A nanobody on an F420-dependent oxidoreductase: sixteen residues of chemistry, one mutant at a time

Our target is a PPOX class F420-dependent oxidoreductase from an unclassified Acidobacteriota bacterium, and the chain shown may be just one domain of it. Enzymes of this kind use the deazaflavin cofactor F420 in redox chemistry.

Target sequence: MAVKIPQALKKILEDKAYGHVVTFNPAGRPELTMVWMDVDGDELLFNTAEGRRKPDNIRRNPRVIVSVQDRNNPQTYAVFHGKARVTDAGADAHIDKLAKRFLGVEKYPYRQPNEKRVIVRIGVERISGYGWS

The site has three kinds of surface. One is a loop, G104 to Q112, with Y108, P109 and Y110 in it. Another is a strand with the nonpolar residues M34, V35 and W36. The third is positive charge, from R52, K54 and R117.

The binder is a nanobody, a single antibody domain that reaches its target mainly through three loops, CDR1 to CDR3. Residues are numbered straight along each chain, not by an antibody scheme.

Starting binder: QVQLQESGGGLVQPGGSLRLSCAASGSSFSIYNMGWYRQDPGKGRELVALIFSGGRIKYAGSVKGRFTISRDNAKNTVYLEMSSLKPEDTAVYYCNAARLDDDDAGIAFWGQGTQVTVSS

In the starting model, binder residues N33, L50, F52, A98 and L100 all lie against the target's Y110. Binder D103 and D104 pair with the positive charges, and A105 sits on V35 and W36. The framework helps too: G44 and R45 hydrogen-bond to the 104–106 stretch through their backbones. All of this is computed, structures and outcomes alike; nobody has yet tested any of these effects at the bench.

We begin in CDR3 with a mutant carrying L100I and I107L. It is predicted to leave binding about unchanged, so the template stays. I100 still packs against the target's Y110, and L107 still only grazes Y18. Leucine and isoleucine are equally greasy and equal in size, which probably explains the tie.

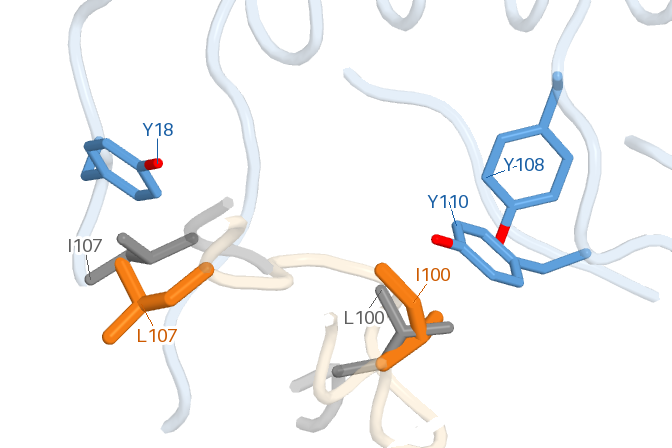
Close-up of L100I and I107L, with the old side chains gray, the new ones orange, and target residues Y18, Y108 and Y110 blue. Throughout, dashed lines are the polar contacts of just the one model drawn; the text goes by what most predictions agree on, which may be fewer bonds.

Next come N33L in CDR1 and A105K in CDR3. Together they are predicted to impair binding severely, and the template stays. L33 keeps the contact with Y110. K105, however, gives up V35 and rests on M34 and W36 instead, while F52 loses Y110. A long, charged lysine likely suits this nonpolar strand poorly, though the pair can't be separated.

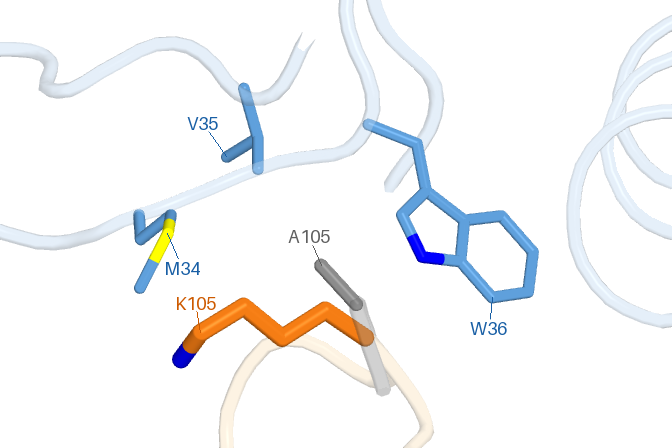
Close-up of A105K, with target residues M34, V35 and W36.

The third mutant joins R56T in CDR2 to D102L in CDR3. Predicted binding hardly moves, and the template is kept. R56 had a hydrogen bond to the target's Q112, and T56 has no steady contact. At 102, the bond to R52 comes from the binder's backbone, so it survives the change of side chain. Apparently neither original side chain contributes much here.

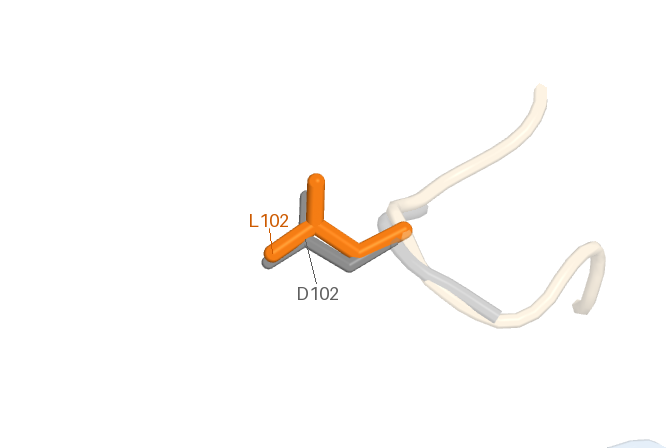
Close-up of D102L, where no target residue is close enough to be drawn.

Now a single mutation, D101F, in CDR3. It is predicted to improve binding, and it becomes the template. D101 only brushed the target's M34; F101 packs against it. That comes despite lost hydrogen bonds from R45 to G104, D102 to R52 and D103 to T33. The likely gain is a large nonpolar ring meeting a nonpolar methionine.

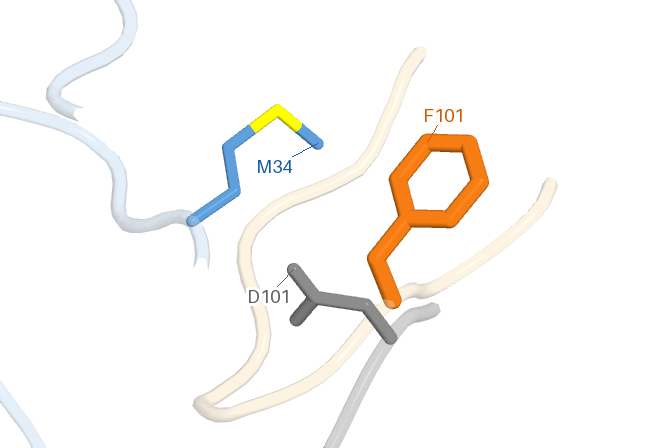
Close-up of D101F, with target residue M34.

On that new template we try L50F in CDR2 with A98L in CDR3. The double mutant is predicted to impair binding badly, so it is dropped. F50 holds on to Y110 but loses P109, while L98 keeps Y110 and adds L103. Contacts are both lost and gained, so they don't account for so large a drop; added bulk at two neighboring contacts with Y110 is a possible cause.

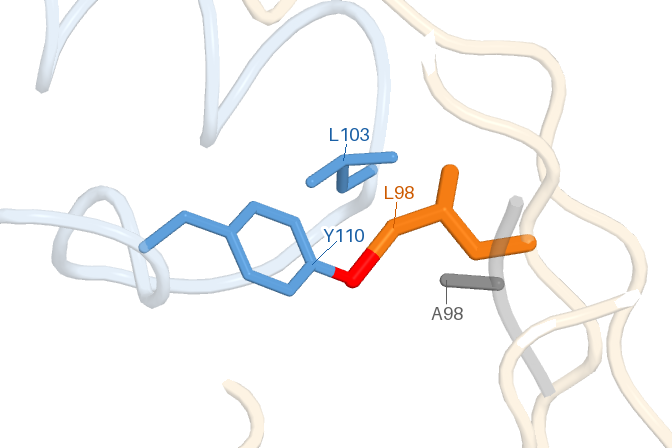
Close-up of A98L, with target residues L103 and Y110.

L50 changes again, this time as L50W, alongside D102N. This too is predicted to impair binding severely, and the template stands. L50 had been packing on the target's P109 and Y110, and D102 on T33. With both mutations in place, the model no longer settles on a believable arrangement, so there are no new contacts to read. Tryptophan's size is a plausible culprit, but N102 came along with it.

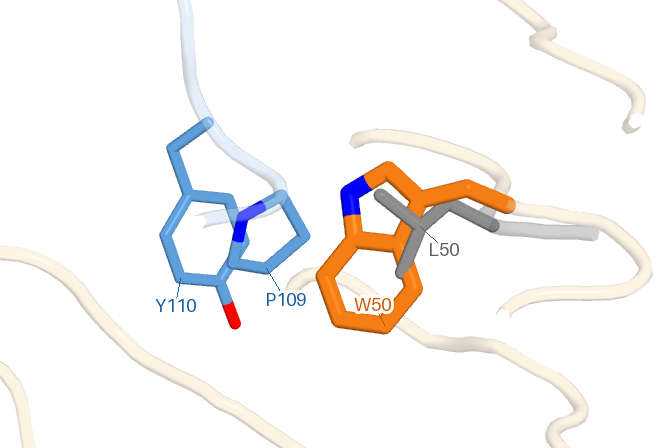
Close-up of L50W, with target residues P109 and Y110.

D103T and G106R, both in CDR3, make the next mutant. Binding is predicted to be much impaired, and we return to the template. There, D103 bonds to T48 and forms salt bridges with R52 and K54, while the backbone of G106 bonds to Y18 and W36. The mutant's placement is again too uncertain to interpret. Swapping glycine for bulky arginine may well disturb that close backbone contact, but T103 could share the blame.

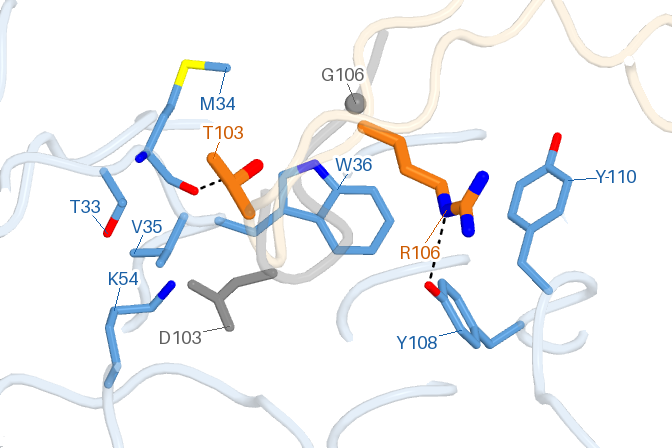
Close-up of D103T and G106R, with target residues T33, M34, V35, W36, K54, Y108 and Y110.

In CDR2, L50E is paired with R56S. The prediction is a large loss of binding, and the template is unchanged. E50 gains a hydrogen bond to Y110 and still packs on it, but its contact with P109 is gone. S56 has no steady contact, where R56 merely grazed Q112. Putting a charge where a greasy leucine sat probably costs more than the new bond returns.

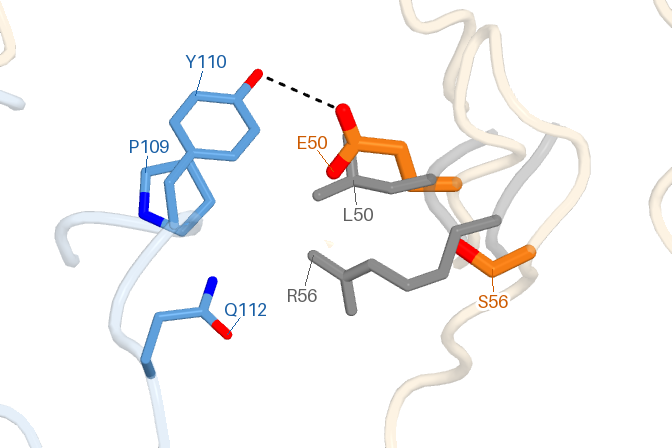
Close-up of L50E and R56S, with target residues P109, Y110 and Q112.

The following mutant has F52Y in CDR2 and G106A in CDR3. It is predicted to improve binding, and both mutations enter the template. Y52 still packs on the target's Y110. A106 keeps the backbone bonds to Y18 and W36 and now also packs on W36. That small extra nonpolar contact may help, but we can't say how the two mutations divide the gain.

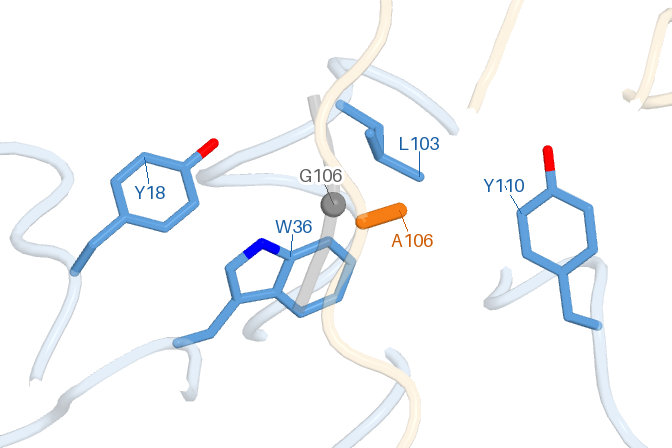
Close-up of G106A, with target residues Y18, W36, L103 and Y110.

Now N96D and D103Y, both in CDR3. This mutant is predicted to improve binding, and it becomes the template. D96 barely meets Y110, as N96 did. Y103 changes far more: it gives up T48 and the salt bridge with K54, packs on Y110 and Q112, and bonds through its backbone to Y108 and R117. Its neighbor D104 picks up a bond to T48. An aromatic side chain facing the target's Y110 is a sensible source of the gain, though N96D isn't ruled out.

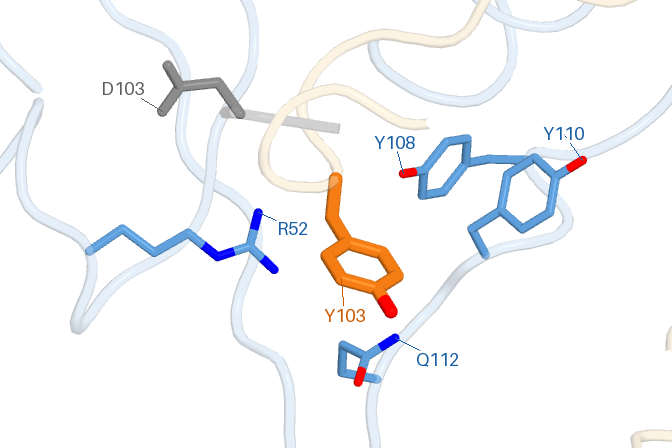
Close-up of D103Y, the old binder laid onto the new pose, with target residues R52, Y108, Y110 and Q112.

S28D in CDR1 and D104E in CDR3 come next. Predicted binding is about the same, so the template stays. Residue 28 has no steady contact either way. D104 bonds to T48 and forms salt bridges with R52, K54 and R117; E104 keeps all but R117 and adds a backbone bond with W36. Glutamate carries the same negative charge, which probably explains why so little changes.

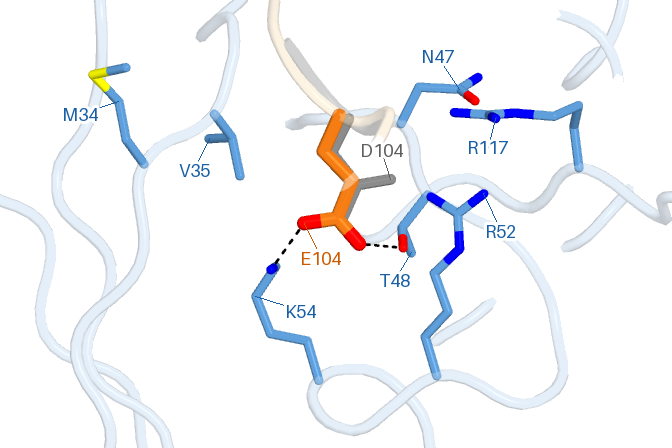
Close-up of D104E, with target residues M34, V35, N47, T48, R52, K54 and R117.

Back to L100, now as L100F, together with A105G. This mutant is predicted to impair binding, though less drastically than the severe cases, and it is set aside. F100 stays on Y110. G105 loses V35 and only grazes W36. F101 picks up Y18, V35 and W36, but Y103 lets go of Y110 and Q112. Glycine has no side chain to fill alanine's place, a likely part of the loss; F100 may be another.

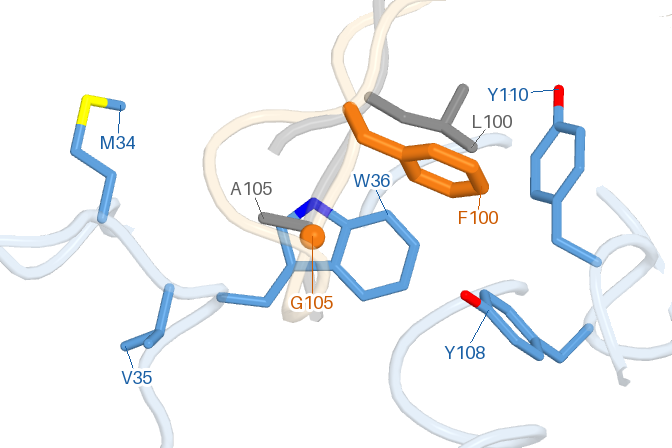
Close-up of A105G and L100F, with target residues M34, V35, W36, Y108 and Y110.

G54D in CDR2 is tested with L100I. Predicted binding is essentially level, and the template holds. D54, like G54, has no steady contact with the target. I100 packs on Y110 as L100 did, A106 gains Y110, and I107 loses Y18. Similar greasy side chains at 100 again seem interchangeable.

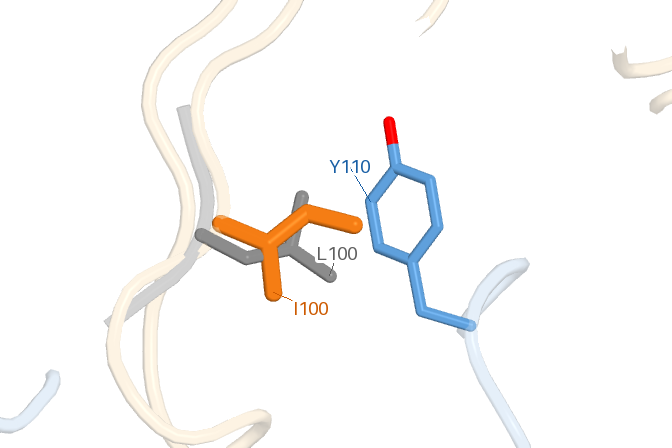
Close-up of L100I, with target residue Y110.

Then L100I by itself. Again there is no real change in predicted binding, and the template stays. The contact with Y110 is kept, and A106 reaches Y110 as well. With no partner mutation to confuse matters, this supports the simple reading: either isomer serves.

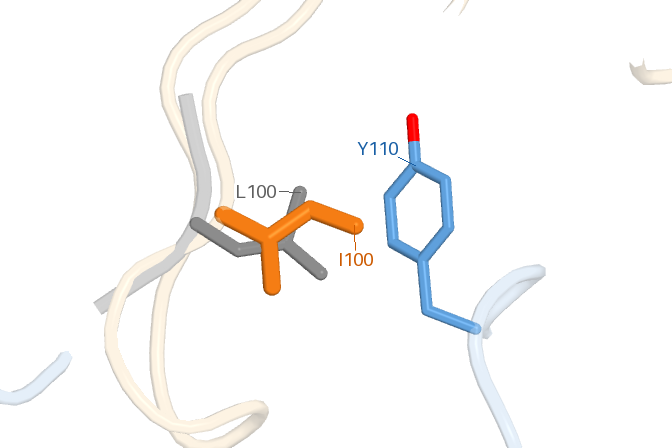
Close-up of L100I as a single mutation, with target residue Y110.

D102R reverses a charge in CDR3. Even so, it is predicted to leave binding about where it was, and the template is retained. The backbone bond from residue 102 to the target's R52 persists. D104 gains a backbone bond with W36 but loses its salt bridge with R117, and I107 loses Y18. The side chain at 102 seems to matter little while the backbone does the work.

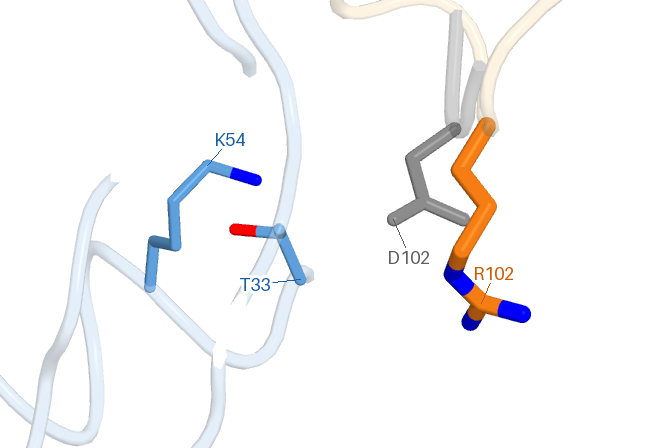
Close-up of D102R, with target residues T33 and K54.

L50Y, alone, puts an aromatic ring in CDR2. It is predicted to impair binding severely, so the template is kept. Y50 still packs on Y110 but loses P109, even as A106 gains Y110. Since nothing else was mutated, the loss belongs to this position. The larger, more polar side chain probably fits poorly where leucine meets both residues.

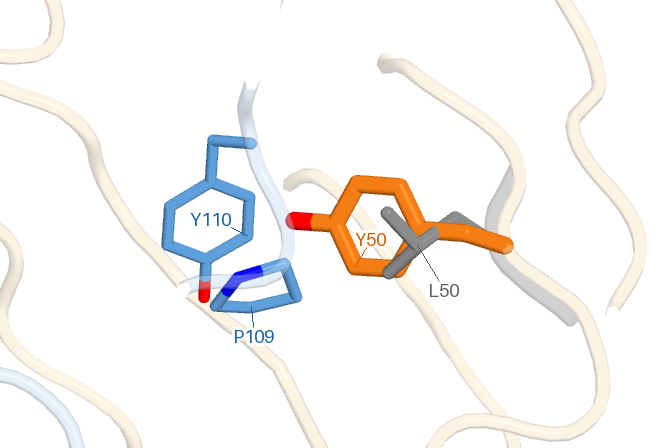
Close-up of L50Y, with target residues P109 and Y110.

That was the last mutant, so the template after N96D and D103Y is the overall best. It carries F52Y, N96D, D101F, D103Y and G106A, and is predicted to bind far better than the starting design.

Final binder: QVQLQESGGGLVQPGGSLRLSCAASGSSFSIYNMGWYRQDPGKGRELVALIYSGGRIKYAGSVKGRFTISRDNAKNTVYLEMSSLKPEDTAVYYCDAARLFDYDAAIAFWGQGTQVTVSS

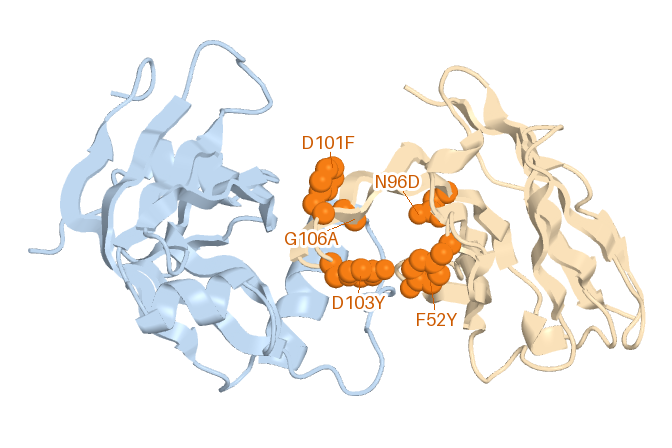
The whole final complex, target pale blue and binder pale orange, with the side chains that differ from the start as orange spheres.

So what does this target want from a binder? Around Y110 and P109, the predictions favor leucine at 50: phenylalanine, tryptophan, glutamate and tyrosine all fare far worse, and tyrosine does so alone. At 100, leucine or isoleucine serves equally well. Aromatics at 52 and 103 look favorable against Y110, though each arrived with a partner. Against M34, phenylalanine at 101 is the clearest gain, because it was tested alone.

Beside V35 and W36, the predictions favor a small side chain: alanine at 105, where lysine and glycine both came in losing pairs, and alanine at 106, where arginine did too. For R52, K54 and R117, keep an acid at 104; aspartate and glutamate look equivalent. At 102 the side chain appears free to vary, as the backbone makes the lasting contact. The framework contacts of Y37, G44, R45 and W110, and K58's bond to P109, were never varied, so keeping them is the cautious choice. Above all, avoid bulk or charge at 50, and be wary of large side chains at 105 and 106.